The target is the hydrogenase maturation peptidase HycI from a Candidatus Bathyarchaeota archaeon.

Target sequence: MLMRCLSDWLRNYRRLVILGIGNPMRGDDRVGVEIVTLLRGRVPDKVKIIDCQTVPENFIGEIRRFSPSHVLMIDAAHFGGYPGEARLIKPEMISGISISTHNVPLSVLAEVIEKTVGAEVMLLAIQPRRIGFEEEMSVEARRSARKIAGVLLEVLSDEDI

Starting minibinder sequence: FDYDIKVFKDLMDKLLKQAKPEEREKLRKEFNKKVEEIKKAGGTILDLYQLYKPFYIYIMENR

Computed backbone of the complex, before any changes:
Amino acid sequence: MLMRCLSDWLRNYRRLVILGIGNPMRGDDRVGVEIVTLLRGRVPDKVKIIDCQTVPENFIGEIRRFSPSHVLMIDAAHFGGYPGEARLIKPEMISGISISTHNVPLSVLAEVIEKTVGAEVMLLAIQPRRIGFEEEMSVEARRSARKIAGVLLEVLSDEDI
Amino acid sequence: FDYDIKVFKDLMDKLLKQAKPEEREKLRKEFNKKVEEIKKAGGTILDLYQLYKPFYIYIMENR
């Protein structure tokens, strides 16, 4: 399922950047940031964690300097799932499903990363229940964040191939 | 830096297909002029992204 999809995609990764994307002030829109907070300090040296908040484009230089083979974007998105549902999505499918306040789709950022860094890019999308200003994270999103962090730690702690 | 410029020029070429035909050449020239200004100023890939962003917004709102 999610673990199998992540394991398959990362089977031969050499270096990974994980981008936590979201707005900490808007309920479940913070879920990407929450997940990377849970991961910080607990991943191998070949994995870099970046808390992007709402400005992932500001980190393109930092991403390039790490020279990743893979980049995983984590963000809340409305893809018609149940609250807290997670899905691994190809960058070309990102357009129109992100809920970040970007005027330019994440698919454009993904293309820039793929072409200028040479990394494979995927979106781990989490379906929000609520994204209101100053709302707390929903129980569903908080539970999902902990589960996803656990899945990622398990996938990334596997022996290198 | 020249490879990064090529990437953004290719992105702009694709974006211009969404623009009104009569505006494409003007928009291309304006974009290219501003890319040269960024290059002369010693700019970065972020500067190129920030240049591309308003062209994207304009073209998509006015196509």
């Amino acid at each position: 399922m999610l673990m199998r999809c992540l394991s398959d995609w990362l089977r031969n990764y050499r270096r990974l950047v994980i981008l936590g994307i979201g707005n900490p002030m808007r309920g479940d829109d913070r879920v990407g940031v929450e997940i990377v907070t849970l991961l910080r300090g607990r991943v191998p040296d070949k994995v870099k964690i970046i808390d992007c908040q709402t400005v992932p484009e500001n980190f393109i230089g930092e991403i390039r300097r790490f020279s990743p083979s893979h980049v995983l974007m984590i963000d809340a998105a409305h893809f018609g799932g149940y609250p807290g549902e997670a899905r691994l999505i190809k960058p070309e499918m990102i357009s129109g499903i992100s809920i970040s306040t970007h005027n330019v789709p994440l698919s454009v950022l993904a293309e820039v990363i793929e072409k200028t860094v040479g990394a494979e890019v995927m979106l781990l999308a989490i379906q929000p229940r609520r994204i209101g200003f100053e709302e707390e994270m929903s129980v569903e999103a908080r539970r999902s964040a902990r589960k996803i962090a656990g899945v990622l730690l398990e996938v990334l702690s596997d022996e290198d191939i | 830096f020249d490879y990064d410029i090529k990437v953004f020029k290719d992105l702009m070429d694709k974006l211009l297909k969404q623009a009104k035909p009569e505006e494409r050449e003007k928009l291309r020239k304006e974009f290219n002029k501003k890319v040269e200004e960024i290059k002369k100023a010693g700019g970065t890939i972020l500067d190129l992204y920030q240049l591309y962003k308003p062209f994207y917004i304009y073209i998509m709102e006015n196509r």

All structures and changes in binding described here are computed by a model that judges predicted interfaces, and none is measured.

What happens when the binder takes K34->L in helix 2 and R63->Q at its C-terminus? The mutant is a better predicted binder and becomes the parent, the design on which further mutations are made. Neither position keeps up a contact with the target, before or after, so the contacts do not explain the gain. Both mutations remove a positive charge, which might act indirectly, but their effects cannot be separated.

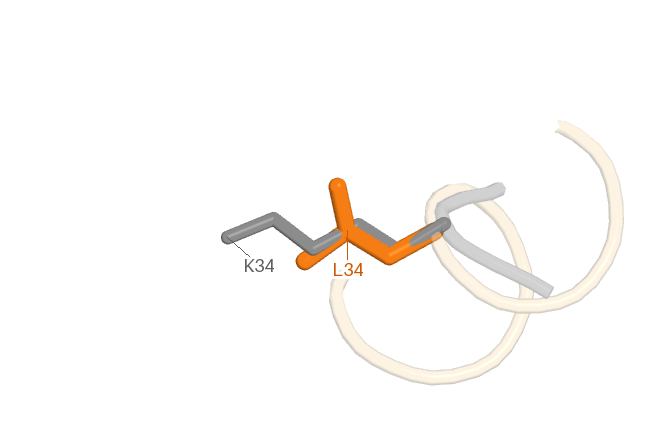
Binder mutation K34->L, with the old side chain in gray and the new in orange; target residues, blue in close-ups, are too distant to appear here. These views use one predicted model apiece and draw its polar contacts as dashes; the description keeps to bonds found in a majority of the models.

How does the binder fare with Y3->K and L11->H in helix 1, together with Y49->P in helix 3? The combination is predicted to be severely damaging, and the parent stays. In the parent, Y49 lies against target E57, I60, L109 and V112, L11 rests on target E111, and Y3 grazes target K115. The mutant cannot be placed reliably on the target. Proline is a plausible culprit, since it removes a ring from a largely hydrophobic patch and tends to break helices, but the other mutations may contribute.

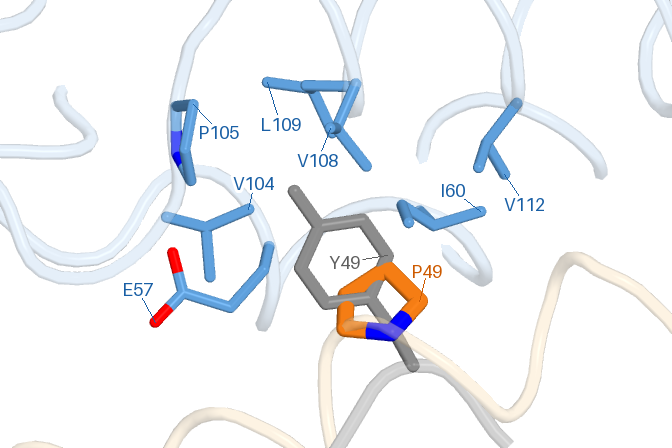
Binder mutation Y49->P, with target residues including E57, I60, L109 and V112.

What is the effect of exchanging two of the binder's aromatic residues, through F8->H and Y52->M? The pair is predicted to destabilize the complex greatly and is dropped. H8 still meets target V112, as F8 does, but offers a more polar ring to a nonpolar side chain. Y52 sits against target V108, whereas M52 only brushes target V104, V108 and V112. New contacts elsewhere, such as binder L11 with target V108, do not compensate, which suggests that these valines prefer large aromatic partners.

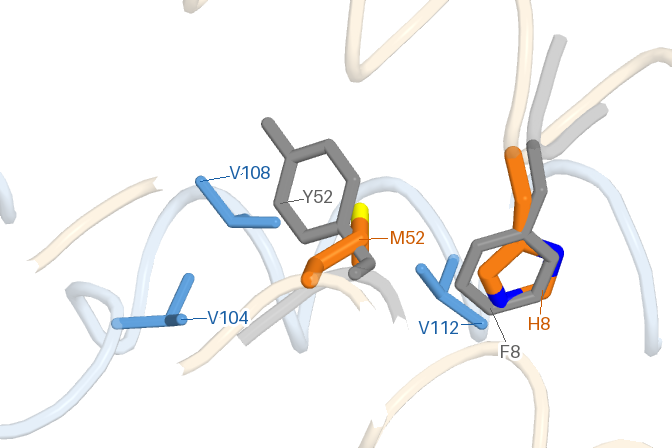
Binder mutations Y52->M and F8->H, with target V104, V108 and V112.

What follows from one mutation in each binder helix, K14->R, V35->A and P54->K? The set is predicted to be advantageous, and all three pass into the new parent. R14 preserves the salt bridge that K14 makes with target E111, although it also comes near the positive charge of target K115. Positions 35 and 54 have no lasting hold on the target in either design.

Elsewhere, binder L11 gains a contact with target V108, I45 with target R64, and L46 with target E57. Replacing a proline may let helix 3 settle more regularly against the target, but no single mutation can be given the credit.

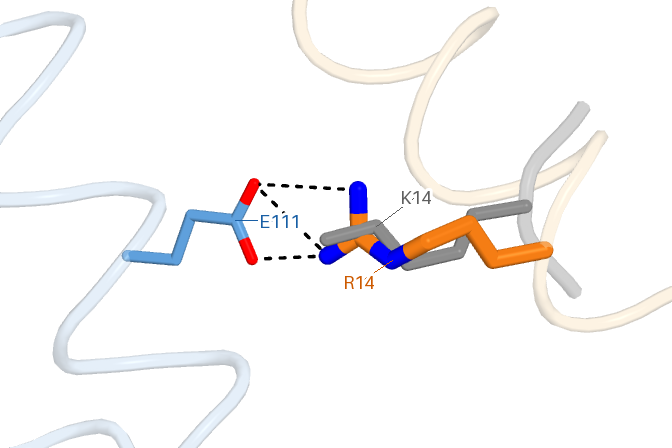
Binder mutation K14->R beside target E111.

How do F8->L, D10->N and Q18->E, all in the binder's first helix, compare with this parent? They give a poorer predicted binder and are not kept. F8 presses against target V112, which the smaller leucine hardly reaches, while positions 10 and 18 engage the target in neither form. Binder D4 picks up target T116, and binder I45 trades target R64 for V112. Thinner packing at position 8 is a reasonable explanation, though the two charge changes may also count.

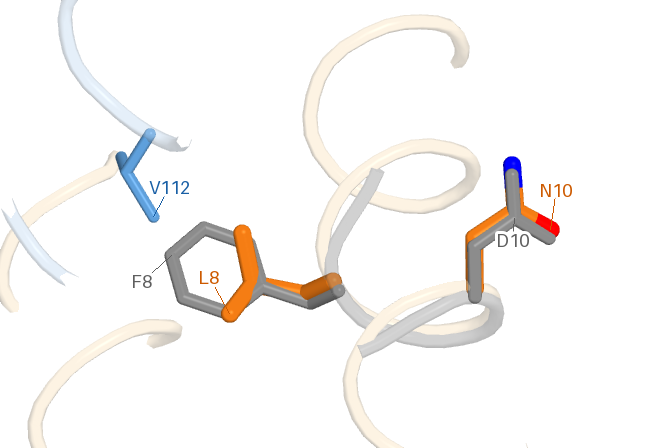
Binder mutations F8->L and D10->N, with target V112.

What if two tyrosines of binder helix 3 change, by Y52->V and Y56->H? The result is predicted to be strongly deleterious, so both tyrosines remain. Valine loses the contact that Y52 makes with target V108. Y56 spreads across the target loop of N103, V104 and P105, but histidine retains only P105. Binder L11 also parts from target E111, and L46 from target N58. The large rings probably supply a reach that shorter side chains lack.

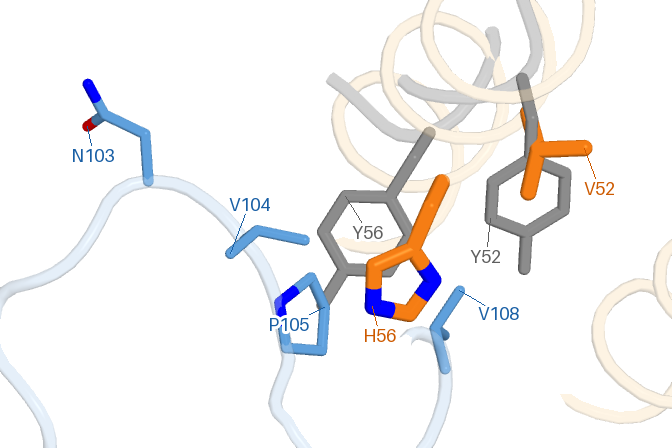
Binder mutations Y56->H and Y52->V, with target N103, V104, P105 and V108.

How does the complex respond to binder mutations V7->Y and K53->R? They are predicted to destabilize it sharply, and the parent stands. V7 nestles against target K115 and T116. Tyrosine keeps both, adds target V112 and E111, and forms a hydrogen bond to the latter, but binder L11 loses target V108 and E111. R53 stays on target V104, with a hydrogen bond to target N103 replacing the lysine's salt bridge to target E57.

The bulky ring may crowd L11 away from its partners. New contacts at a mutated position need to be weighed against what its neighbors give up.

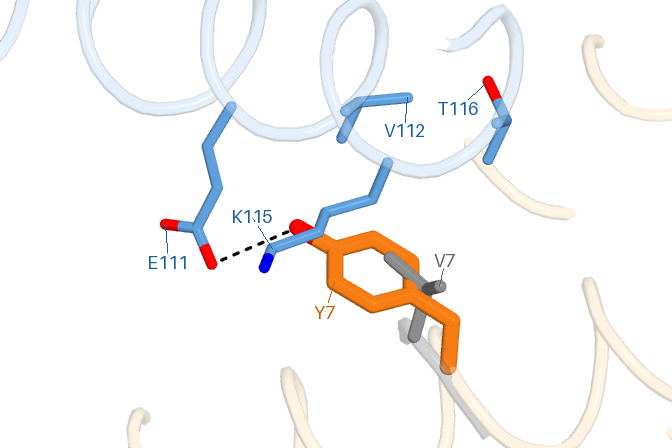
Binder mutation V7->Y, with target E111, V112, K115 and T116.

What comes of placing polar side chains on binder helix 1, with V7->Q and L11->R? This mutant is a far poorer predicted binder and is set aside. The parent's V7 meets target K115 and T116, and its L11 meets target V108 and E111, but the mutant has no dependable bound arrangement. Arginine could in principle pair with that glutamate. The outcome suggests instead that this area needs nonpolar packing, which the carbon stems of glutamate and lysine can also support.

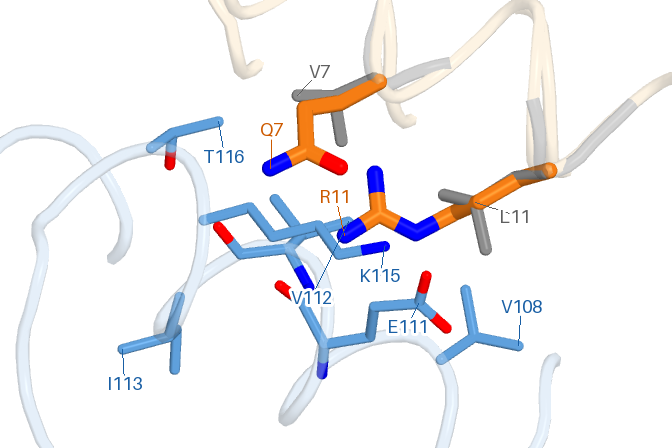
Binder mutations L11->R and V7->Q laid onto the parent's pose, with target residues including V108, E111, K115 and T116.

And what do L46->Q and Y49->K do in binder helix 3? They are predicted to be highly damaging, and neither is retained. In the parent, L46 leans on target E57 and N58, and Y49 covers target E57, I60, L109 and V112. How the mutant would dock is uncertain. Lysine complements the charge of target E57, but it is probably a poor replacement for a ring among the three hydrophobic residues.

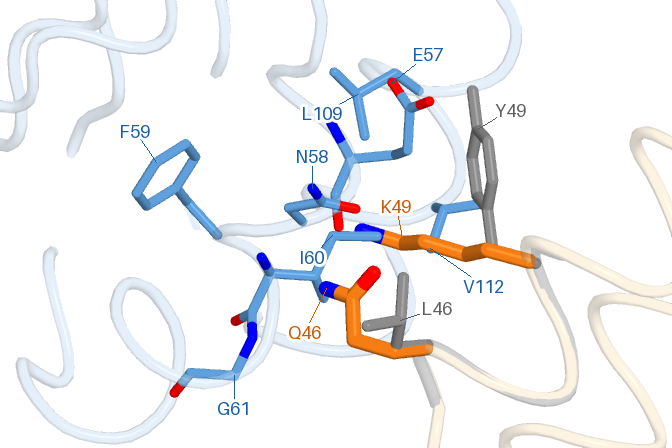
Binder mutations Y49->K and L46->Q laid onto the parent's pose, with target residues including E57, N58, I60, L109 and V112.

Where does pairing L11->H with Q50->Y leave the binder? It is a much poorer predicted binder, and the parent is unchanged. Q50 only skims target E57 and N58, whereas L11 is seated on target V108 and E111. No trustworthy complex emerges for the mutant. Histidine at position 11 has now fared badly with different companions, which points toward the loss of leucine, although added bulk at position 50 could also hurt.

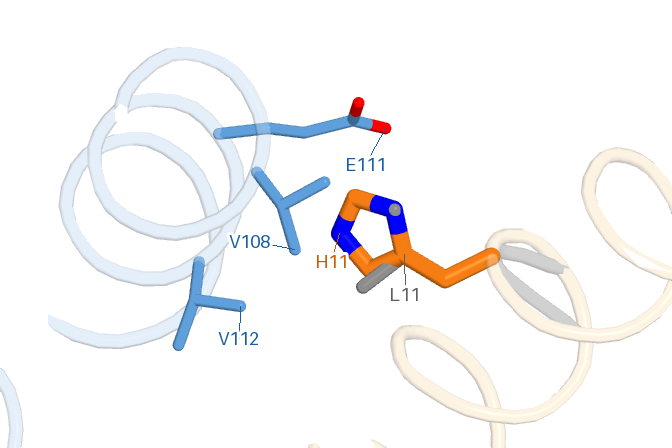
Binder mutation L11->H laid onto the parent's pose, with target V108, E111 and V112.

What do two isoleucines bring to the binder, through L11->I and R14->I? They are predicted to be deleterious and are left behind. I11 keeps the leucine's contact with target E111 but misses target V108, and I14 gives up the arginine's salt bridge to target E111. Either loss could matter. The setback is milder than in the mutants with histidine or arginine at position 11, consistent with a preference for a leucine-sized hydrophobic group there.

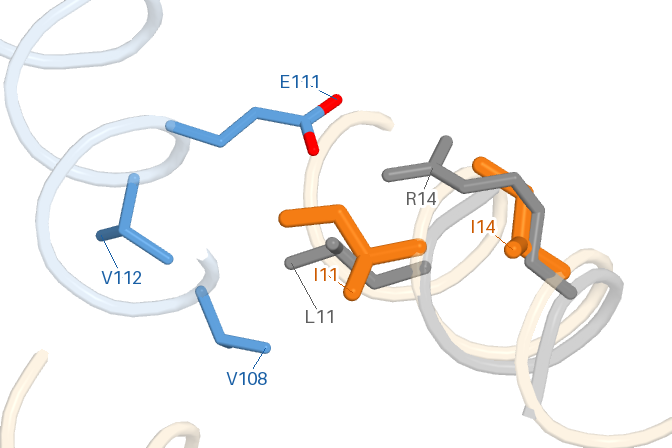
Binder mutations L11->I and R14->I, with target V108, E111 and V112.

How do the binder mutations Y3->Q and K53->S turn out? Together they are predicted to be neutral, and the parent is kept. Glutamine loses the tyrosine's glancing contact with target K115. Serine loses the lysine's salt bridge to target E57 and only just reaches target V104. That bridge therefore seems dispensable, perhaps because water competes well for the charges, unless the two mutations offset each other. This also casts more suspicion on V7->Y in its earlier pairing with K53->R.

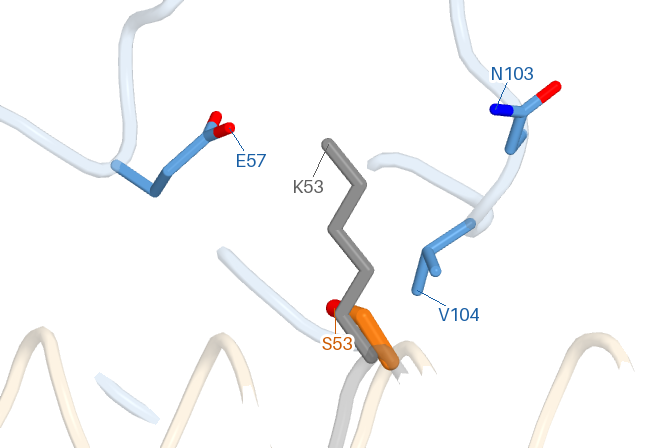
Binder mutation K53->S, with target E57, N103 and V104.

What happens if the binder stays nonpolar at three positions but changes shape, with L11->A, L46->I and Y56->L? The trio is predicted to destabilize the complex severely and is discarded. The parent uses L11 against target V108 and E111, L46 against target E57 and N58, and Y56 against the target loop from N103 to P105. The mutant finds no convincing placement. Two side chains shrink and one branches differently, so hydrophobic character alone appears insufficient without a matching size and shape.

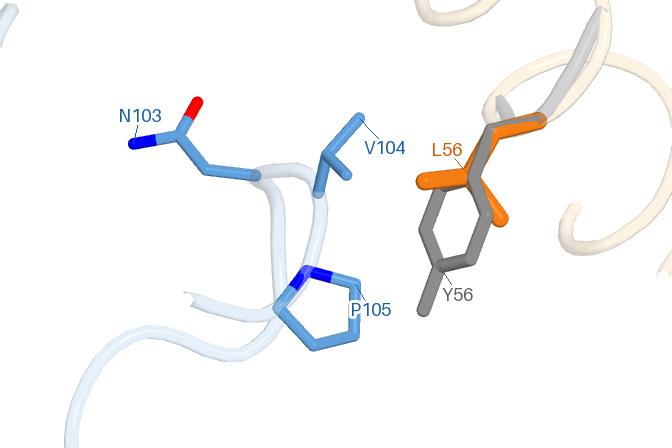
Binder mutation Y56->L laid onto the parent's pose, with target N103, V104 and P105.

What results from combining F8->L in binder helix 1 with I45->L in helix 3? The mutant is a poorer predicted binder and does not replace the parent. This time L8 holds on to target V112, as F8 does. I45 lies against target I60 and R64, while L45 keeps I60 and exchanges R64 for target V112 and T116. The contacts offer no clear explanation. Both mutants carrying F8->L fall behind, however, which hints that the larger ring fills this space better.

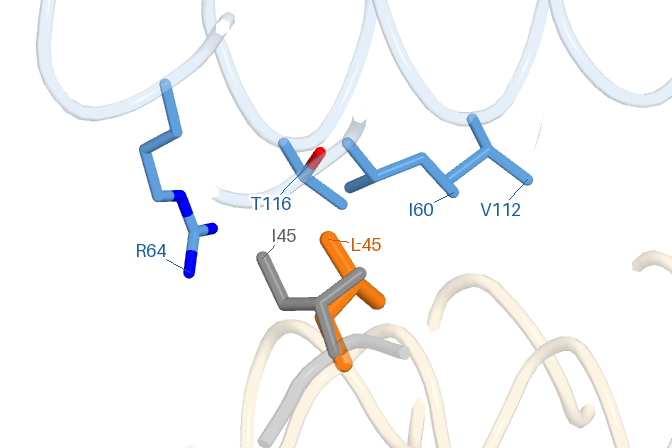
Binder mutation I45->L, with target I60, R64, V112 and T116.

How does a binder carrying D4->E, R14->K and Y49->R perform? The mutations are predicted to be very damaging, and the parent remains. Its D4 forms a salt bridge with target R64, and its R14 another with target E111, but the mutant's position is too uncertain to say whether either survives. Both of those swaps conserve charge, and K14 makes its bridge in the starting design. Suspicion thus falls mainly on Y49->R, which puts a charge where the ring meets target I60, L109 and V112.

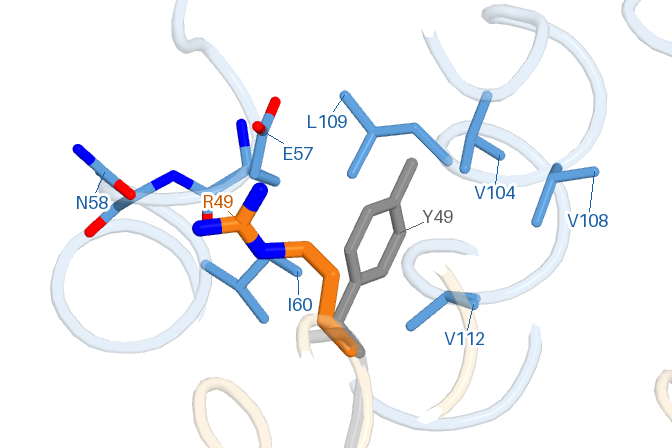
Binder mutation Y49->R laid onto the parent's pose, with target residues including E57, I60, L109 and V112.

What do two tyrosines do in binder helix 1, introduced by D4->Y and L11->Y? They are predicted to be severely deleterious and are not adopted. The first removes the negative charge that pairs with target R64. The second puts a large ring where leucine fits against target V108 and E111. The mutant's placement is unresolved, so a lost salt bridge and crowding at position 11 both remain possible causes.

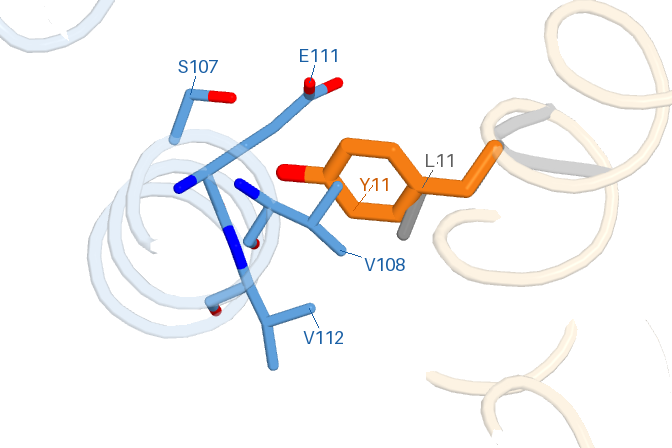
Binder mutation L11->Y laid onto the parent's pose, with target S107, V108, E111 and V112.

How does binder helix 3 respond to I45->F and Q50->I? The pair is predicted to destabilize the complex strongly, leaving the parent in place. F45 keeps the isoleucine's contact with target I60 and reaches target V112 and T116 instead of R64, while I50 loses the glutamine's light touch on target E57 and N58. Meanwhile, binder Y49 lets go of target V112, and L46 of target N58. The new ring may take space at its neighbors' expense, though position 50 could share the blame.

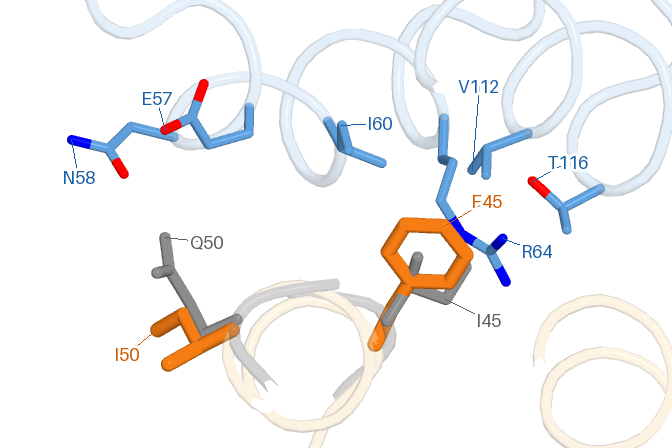
Binder mutations I45->F and Q50->I, with target E57, N58, I60, R64, V112 and T116.

What is the effect of F1->M and Y3->H, near the binder's N-terminus? They are predicted to be beneficial, and both are kept. Where Y3 merely grazes target K115, H3 forms a hydrogen bond to that residue's backbone. Position 1 has no persistent contact in either form, and binder I45 loses its contact with target R64. The hydrogen bond, which Y3 also makes in the starting design, is a plausible source of the gain, although a contribution from methionine cannot be excluded.

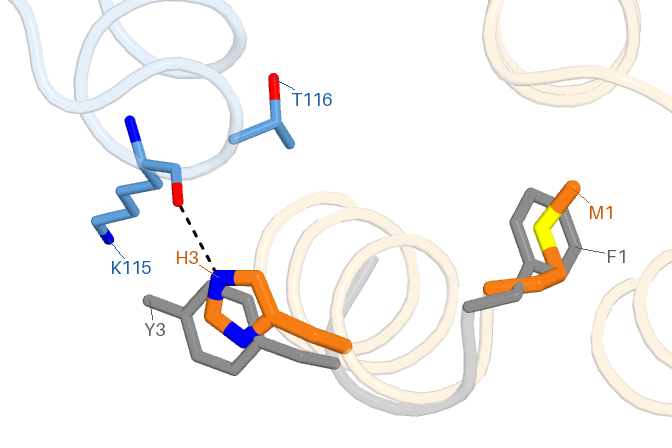
Binder mutations Y3->H and F1->M, with target K115 and T116.

This last mutant is the best design overall. It is a far better predicted binder than the starting design, and its interface is modelled with confidence. It carries F1->M, Y3->H, K14->R, K34->L, V35->A, P54->K and R63->Q.

Final minibinder sequence: MDHDIKVFKDLMDRLLKQAKPEEREKLRKEFNKLAEEIKKAGGTILDLYQLYKKFYIYIMENQ

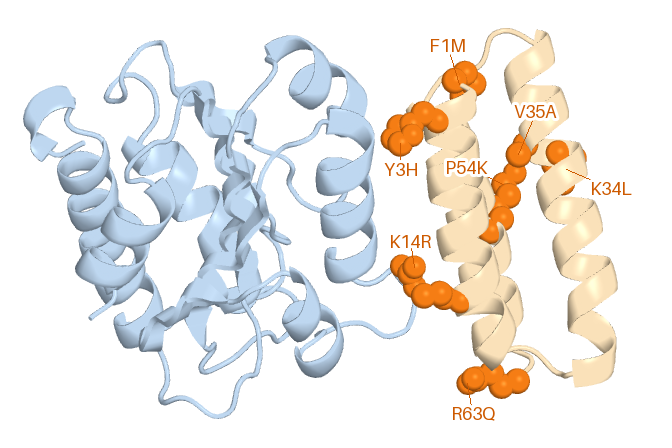
The whole final complex, with the target in pale blue, the binder in pale orange and the side chains that differ from the start as orange spheres.

What, then, does this target want from a binder? The predictions favor two helices presenting closely fitted hydrophobic side chains. On helix 1, that means a compact V7 against target K115 and T116, an aromatic F8 against target V112, and L11 across target V108 and E111. On helix 3, it means aliphatic I45 and L46 beside target I60, E57 and N58, followed by three tyrosines: Y49 over target I60, L109 and V112, Y52 on target V108, and Y56 along the target loop from N103 to P105.

Around this core, the favored design has D4 paired with target R64, R14 paired with target E111, and H3 bonded to the backbone of target K115, while the bridge from binder K53 appears optional. Because the mutations come in groups, each preference is an inference. Taken together, the predictions argue against charge or proline at binder position 49, polar or differently sized residues at 11, large rings at 7 and 45, and smaller side chains at 8, 52 and 56. Every predicted gain leaves those core residues intact and changes only the rim or positions away from the target.